Interviewer: A methionine sits on a loop in our target site, part of a PTS EIIB type-3 domain-containing protein from Marinithermofilum abyssi.

The target sequence is: MERGNRFTAMDRPIRAAILCTMGTTSRCLAEKIQTAAGAHGIPLQISAASVAEFEEIAPELDVLLLEPQVRHHQKSFAKTAALYGLPLAVVEPRAFATMNGDRVLQQMLDLLKRDA

The 89-residue starting minibinder is: SEEEDLKIKKFLKEFKEDYNDYKKEYEDNDGEETKEDVIDMLLIKILEYKFFVDKYKDSKVEDSEVFKKMEIGVIKIFREIVKILLKLL

Here is the predicted structure of the unmutated complex.
């Protein structure tokens, strides 16, 4: 693809979710990622969602992240994500543990480049 | 209340299940675990615990038997993780 920042030129925001069991930690991380996206001029809508909500929200998403704590579900979610053409990865444990929104944002953008 | 007791019991159950899954991965990898991996796991579990208990700060729920039992269970898991880390140092 061309040089330049494709993600800042999108007609609509990137739609993302972090799948979690406990919500509160992932909601904090989602806020950090949102802040990082704003600082880089990347239109983003990201929220925390429970694993139970996954099939309901999957059609609306561009990218999916998993908390490290639910990674044992990764194979199952990957099968469902593949049906929607939805790239999926586990959040890097160190980035999650430190609430590093910039690093997780980069992880997310790398996923989207691979699927472009 | 009964709703809070259920939430606390659910938290401890999931906290234990997540740790048991991590522990099994460590055992299956036959010592491929790094100090950094164990530190990351410990930090994540501490963060989960902090976020959960912060909801009940200065609440009567903190005095309940269910809450105290949950705290004991979480502390046992922290001790297990520290033991793993000490073996790697």
């Amino acid at each position: 693809m061309e040089r330049g920042n494709r993600f800042t030129a999108m007609d609509r925001p990137i739609r993302a979710a972090i799948l979690c069991t406990m919500g509160t930690t992932s909601r904090c991380l989602a806020e950090k990622i949102q802040t990082a996206a704003g600082a880089h001029g990347i239109p983003l809508q990201i929220s925390a969602a429970s694993v139970a909500e996954f099939e309901e929200i999957a059609p609306e998403l561009d990218v999916l992240l998993l908390e490290p704590q639910v990674r044992h579900h990764q194979k199952s979610f990957a099968k469902t994500a593949a049906l929607y053409g939805l790239p999926l990865a586990v959040v890097e444990p160190r980035a999650f543990a430190t609430m590093n929104g910039d690093r997780v944002l980069q992880q997310m953008l790398d996923l989207l480049k691979r699927d472009a | 209340s009964e709703e809070e007791d259920l939430k606390i019991k659910k938290f401890l159950k999931e906290f234990k299940e997540d740790y048991n899954d991590y522990k099994k991965e460590y055992e299956d990898n036959d010592g491929e675990e790094t100090k950094e991996d164990v530190i990351d796991m410990l930090l994540i579990k501490i963060l989960e615990y902090k976020f959960f208990v912060d909801k009940y700060k200065d609440s009567k729920v903190e005095d309940s038997e269910v809450f105290k039992k949950m705290e004991i269970g979480v502390i046992k898991i922290f001790r297990e993780i520290v033991k793993i880390l000490l073996k790697l140092l």

How do they meet?

Designer: Binder helix 1 lies against that methionine, M22, and the target's Q69, R71 and H72. Helix 2 covers target T24, T25, C28 and the stretch from P93 to M99. All structures and binding effects here are computed estimates that only experiments could confirm. Each round alters the best design so far, the template.

Interviewer: What is your verdict on the substitution I44T?

Designer: Unfavourable; predicted binding falls. In helix 2, I44 nestles against target P68, Q69, P93, F96 and A97. Smaller, polar threonine probably fills this largely hydrophobic patch poorly, and no reliable complex emerges.

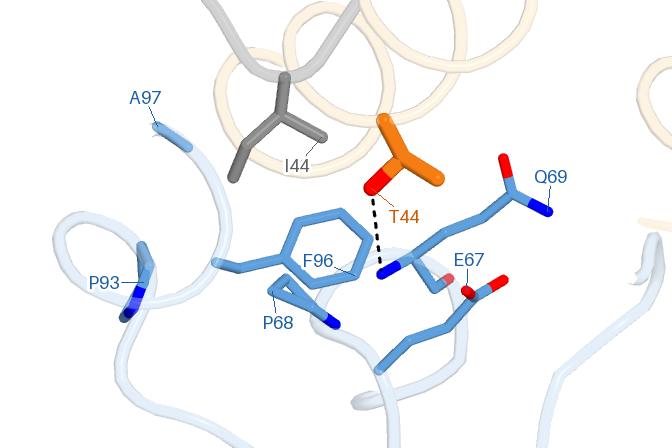
I44T near target P68, Q69, P93, F96 and A97, with the old side chain gray, the new orange and the target blue. In every panel, a dashed line is a polar contact in that particular model; some don't hold up in repeat predictions, and the text doesn't count them.

Interviewer: With D37Y/L43I, does the binder hold on any differently?

Designer: Yes, better, the prediction says, so this becomes the template. In helix 2, D37 has no lasting contact, whereas tyrosine reaches target P93 and hydrogen-bonds to R71. I43 rests more fully on target A97 than leucine does. Either could contribute.

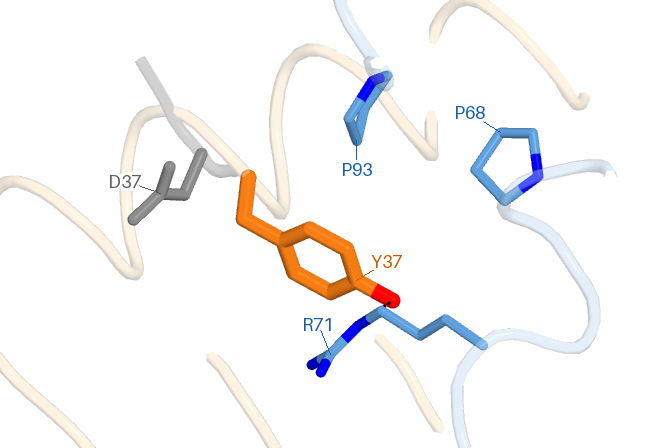
D37Y beside target P68, R71 and P93.

Interviewer: Does Y22E make the binder less effective?

Designer: Yes, far less in the model. Y22 only grazes target Q69 in this template, yet glutamate leaves no dependable binding arrangement. The ring may help support helix 1.

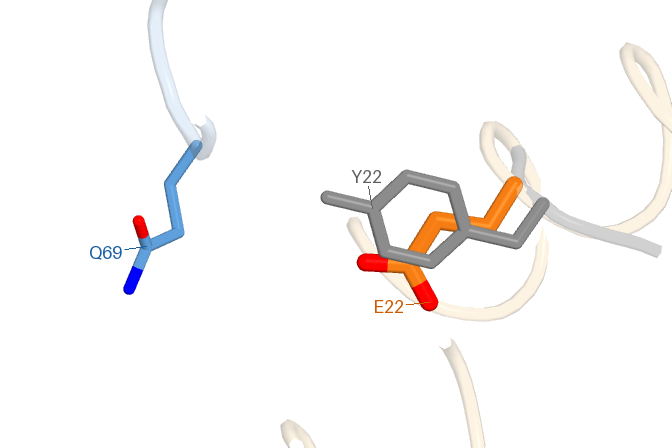
Y22E overlaid on the template's pose, near target Q69.

Interviewer: After D18N/L47N/I81M, does it attach better?

Designer: Yes, it is predicted to, and all three carry forward. N18 hydrogen-bonds to target T21, where aspartate has no steady partner. N47 trades leucine's glancing contacts for a hydrogen bond to the target's A97 backbone. Position 81, in helix 3, stays off the interface. The two amides plausibly supply the gain.

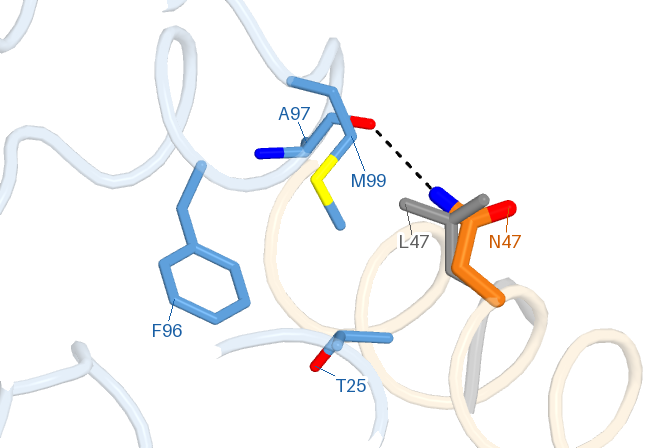
L47N among target T25, F96, A97 and M99.

Interviewer: How do you judge F52W?

Designer: Very unfavourable; computed binding drops sharply. Tryptophan presses on target T24, which phenylalanine merely brushes, but binder E14 and E48 lose target M22, and E33 loses its salt bridge to target R71. The larger ring may shift the fit.

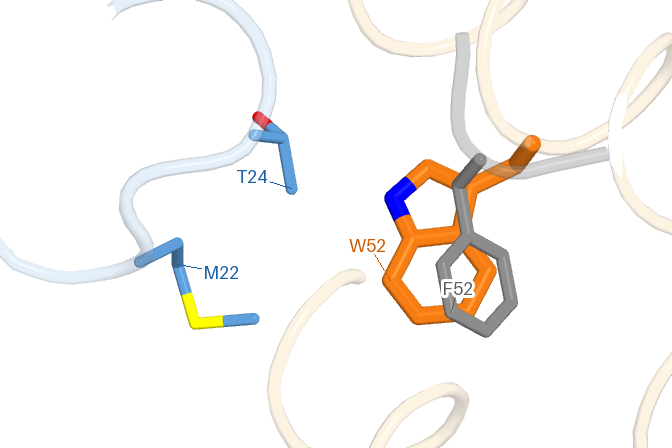
F52W near target M22 and T24.

Interviewer: Does swapping in E14L/N18I change its hold?

Designer: Yes, it is expected to lose hold badly, with no trustworthy placement. In the template, E14 lies against target M22 and N18 bonds to target T21. Isoleucine's side chain cannot make that hydrogen bond, though leucine may share the blame.

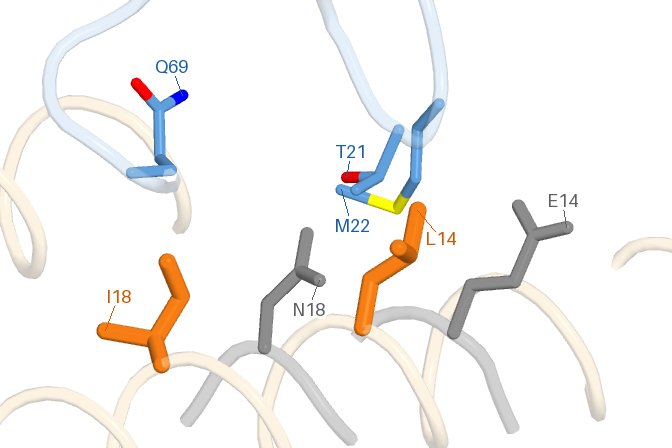
E14L/N18I overlaid on the template's pose, near target T21, M22 and Q69.

Interviewer: Is I43M/F51I less effective?

Designer: Yes, by prediction. M43 keeps the contact with target A97, but where F51 spans target T24, T25 and C28, isoleucine reaches only C28. A short, branched side chain probably covers that helix too sparsely.

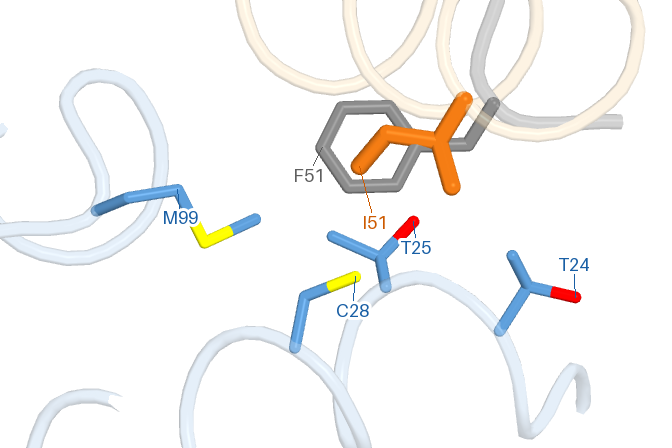
F51I facing target T24, T25, C28 and M99.

Interviewer: Does F11Q attach better than the template?

Designer: No, far less well in the model. F11 in helix 1 rests on target M22, and aromatic rings pair well with methionine's sulfur. Polar glutamine presumably cannot replace that, and the docking becomes uncertain.

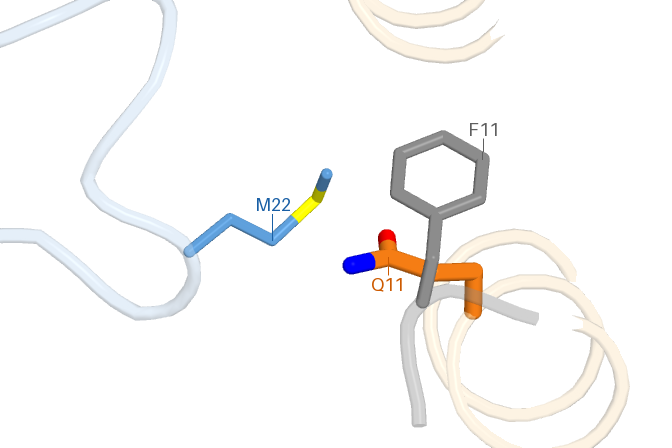
F11Q beside target M22.

Interviewer: What about E14V/E25Y/E36K/Y37L?

Designer: Strongly unfavourable for predicted binding, with no convincing complex. This removes the E25 salt bridge and Y37 hydrogen bond to target R71, puts a positive charge near target R94, and shortens the side chain meeting target M22. Any of these could matter.

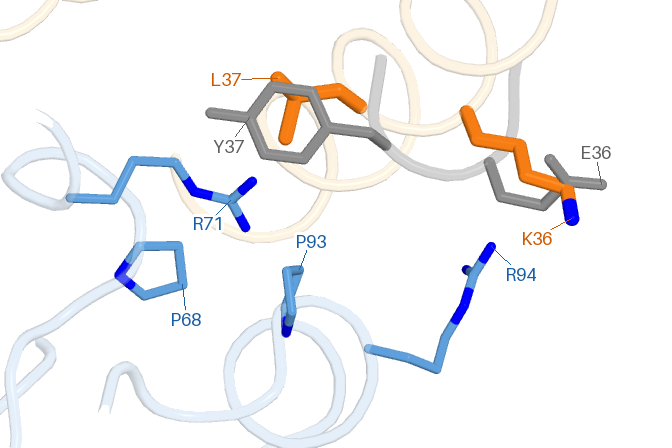
E36K/Y37L near target P68, R71, P93 and R94.

Interviewer: Does D21H hold on any differently?

Designer: Yes, modelled binding improves, giving a new template. Both side chains touch target H72, but histidine offers a ring to lay against it, which may fit better. Binder K45 also gains a hydrogen bond to target Q69.

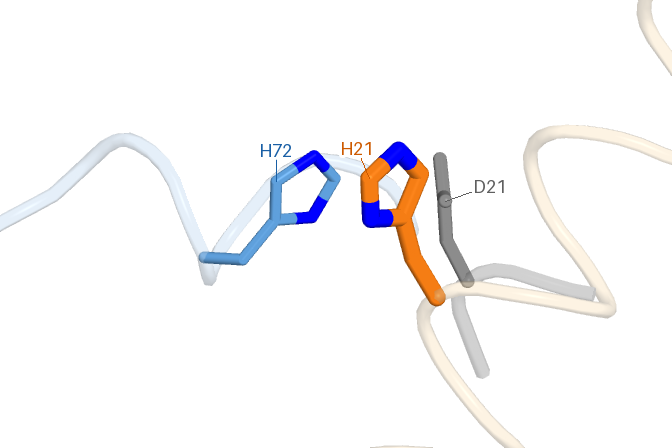
D21H beside target H72.

Interviewer: Does F15L weaken the binder?

Designer: Yes, severely, according to the prediction. F15 hardly meets target M22, so direct contact doesn't explain why leucine gives no settled complex. The ring may brace the binder's helices.

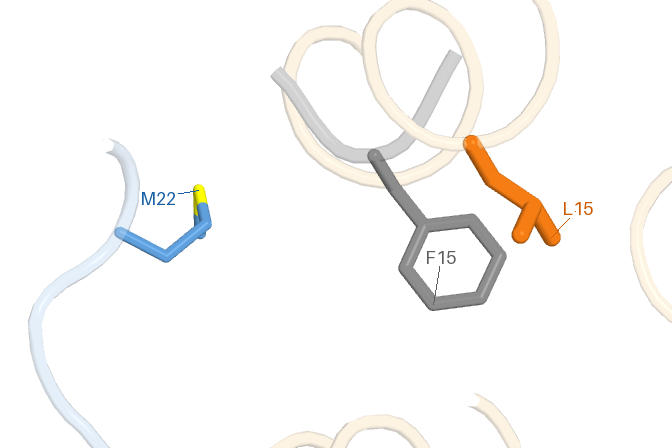
F15L near target M22.

Interviewer: Is attachment better after E14Q/F15Y/E33D/E48P?

Designer: No, it is predicted to be much worse, with no credible docking. E48 normally touches target M22 and T25 and hydrogen-bonds to Q69; proline loses that bond and probably disrupts helix 2. The other substitutions disturb the surroundings of target M22 and loop residue E33's salt bridge to target R71, so the cause is unresolved.

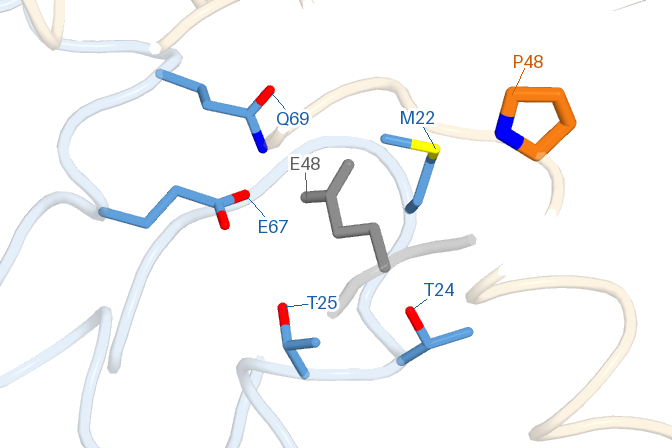
E48P overlaid on the template's pose, near target M22, T24, T25, E67 and Q69.

Interviewer: Your verdict on N18Y/K45Y/N47E?

Designer: Unfavourable; computed binding declines. Y18 still bonds to target T21, but Y45 only leans on target Q69, and E47 gives up the bond to the target's A97 backbone. Charged glutamate cannot donate to a backbone carbonyl as asparagine can, which may contribute.

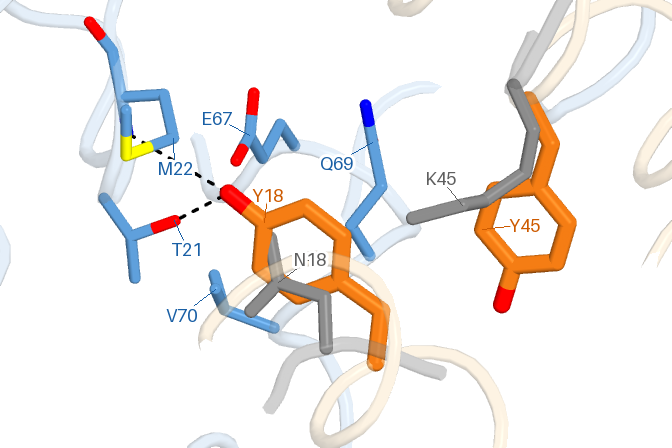
N18Y/K45Y near target T21, M22, E67, Q69 and V70.

Interviewer: Does E14K/V53S alter the hold?

Designer: Yes, it tightens in the model, and both join the template. Lysine's long stem keeps the contact with target M22 while its amine bonds to the target's T21 backbone. Binder D40 also gains a bond to the target's R94 backbone. Position 53 makes no lasting contact, so lysine is the likelier contributor.

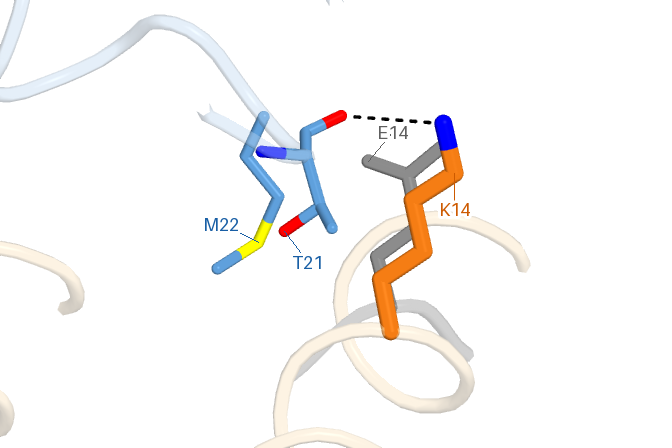
E14K beside target T21 and M22.

Interviewer: Is K45F/K50R/F51M/S59P less effective?

Designer: No, predicted binding is about equal, so the template stands. F45 touches target Q69 without lysine's hydrogen bond, and M51 covers target T24 and T25 but misses C28. Positions 50 and 59 stay clear of the target. Binder E48 gains a bond to target T25, perhaps offsetting the losses.

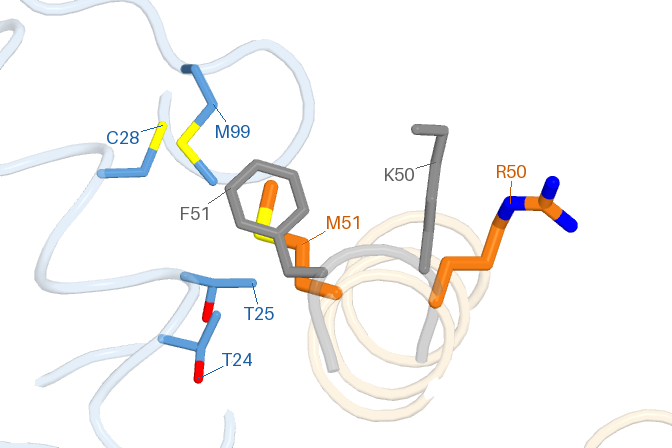
K50R/F51M near target T24, T25, C28 and M99.

Interviewer: Does D40W/E48S/F51L attach better?

Designer: No, it is expected to attach far less well. Tryptophan touches more of the target but sacrifices D40's salt bridge and backbone bond with target R94. Serine loses E48's bond to target Q69, and leucine misses target C28. Extra surface apparently cannot make up for these combined losses.

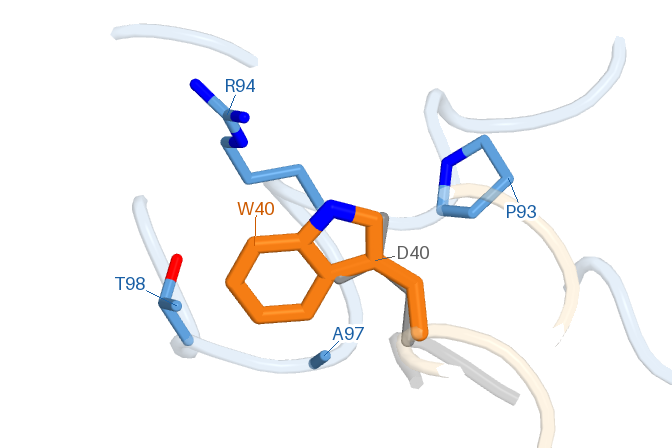
D40W against target P93, R94, A97 and T98.

Interviewer: How do you rate K10D/E33V/F51M/K55Q?

Designer: Favourable; predicted binding rises, and this becomes the template. Flexible M51 now covers target T24, T25 and C28, as phenylalanine does. D10, V33 and Q55 have no steady target partners, and binder Y37 loses target R71, although K45 lies closer against target Q69. The contacts don't clearly explain the gain.

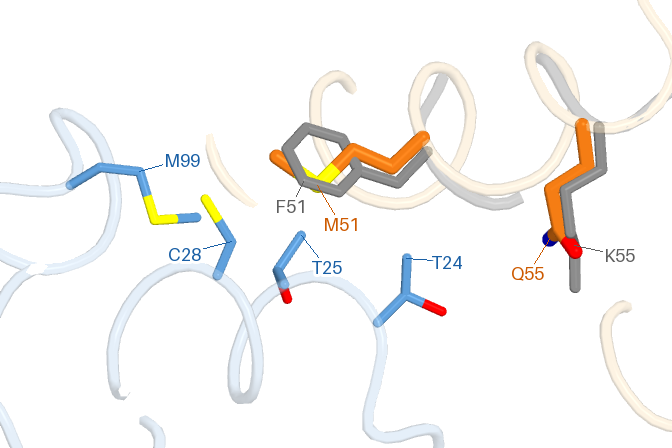
F51M/K55Q near target T24, T25, C28 and M99.

Interviewer: Which design is best overall?

Designer: That last template, with a confidently modelled interface and far better predicted binding than the start.

Its sequence is: SEEEDLKIKDFLKKFKENYNHYKKEYEDNDGEVTKEYVIDMLIIKINEYKMFSDQYKDSKVEDSEVFKKMEIGVIKIFREMVKILLKLL

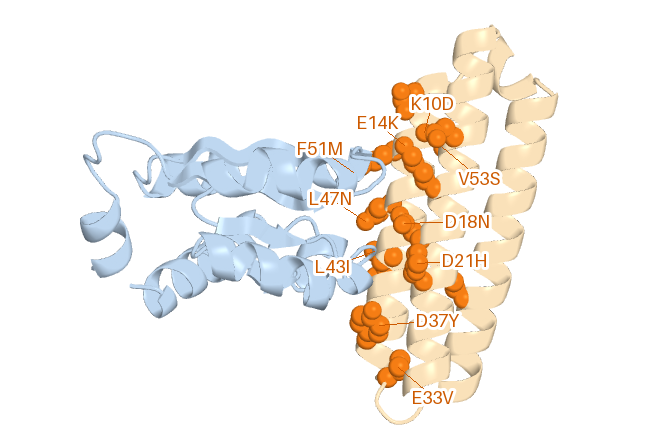
The final complex, with the target pale blue, the binder pale orange and side chains that differ from the start as orange spheres.

Interviewer: So what does this target want?

Designer: The predictions favor hydrophobic contacts bordered by hydrogen bonds and salt bridges. Binder F11 covers target M22, I44 fills the patch around target P68 and F96, and phenylalanine or methionine at 51 spans target T24 to C28. H21 meets target H72, while Y37 and I43 rest on target P93 and A97.

Around these, the favored design uses K14 and N18 near target T21, K45 and E48 to bond target Q69, and N47 for the target's A97 backbone. Acidic E25 and D40 pair with target R71 and R94. Many of these preferences come from grouped substitutions and remain tentative.

The predictions argue against polar replacements at binder positions 11 and 44, tryptophan at 52, and giving up the rings of F15 and Y22, however little they touch the target. Proline within helix 2 and trading polar partners for bulk also look risky.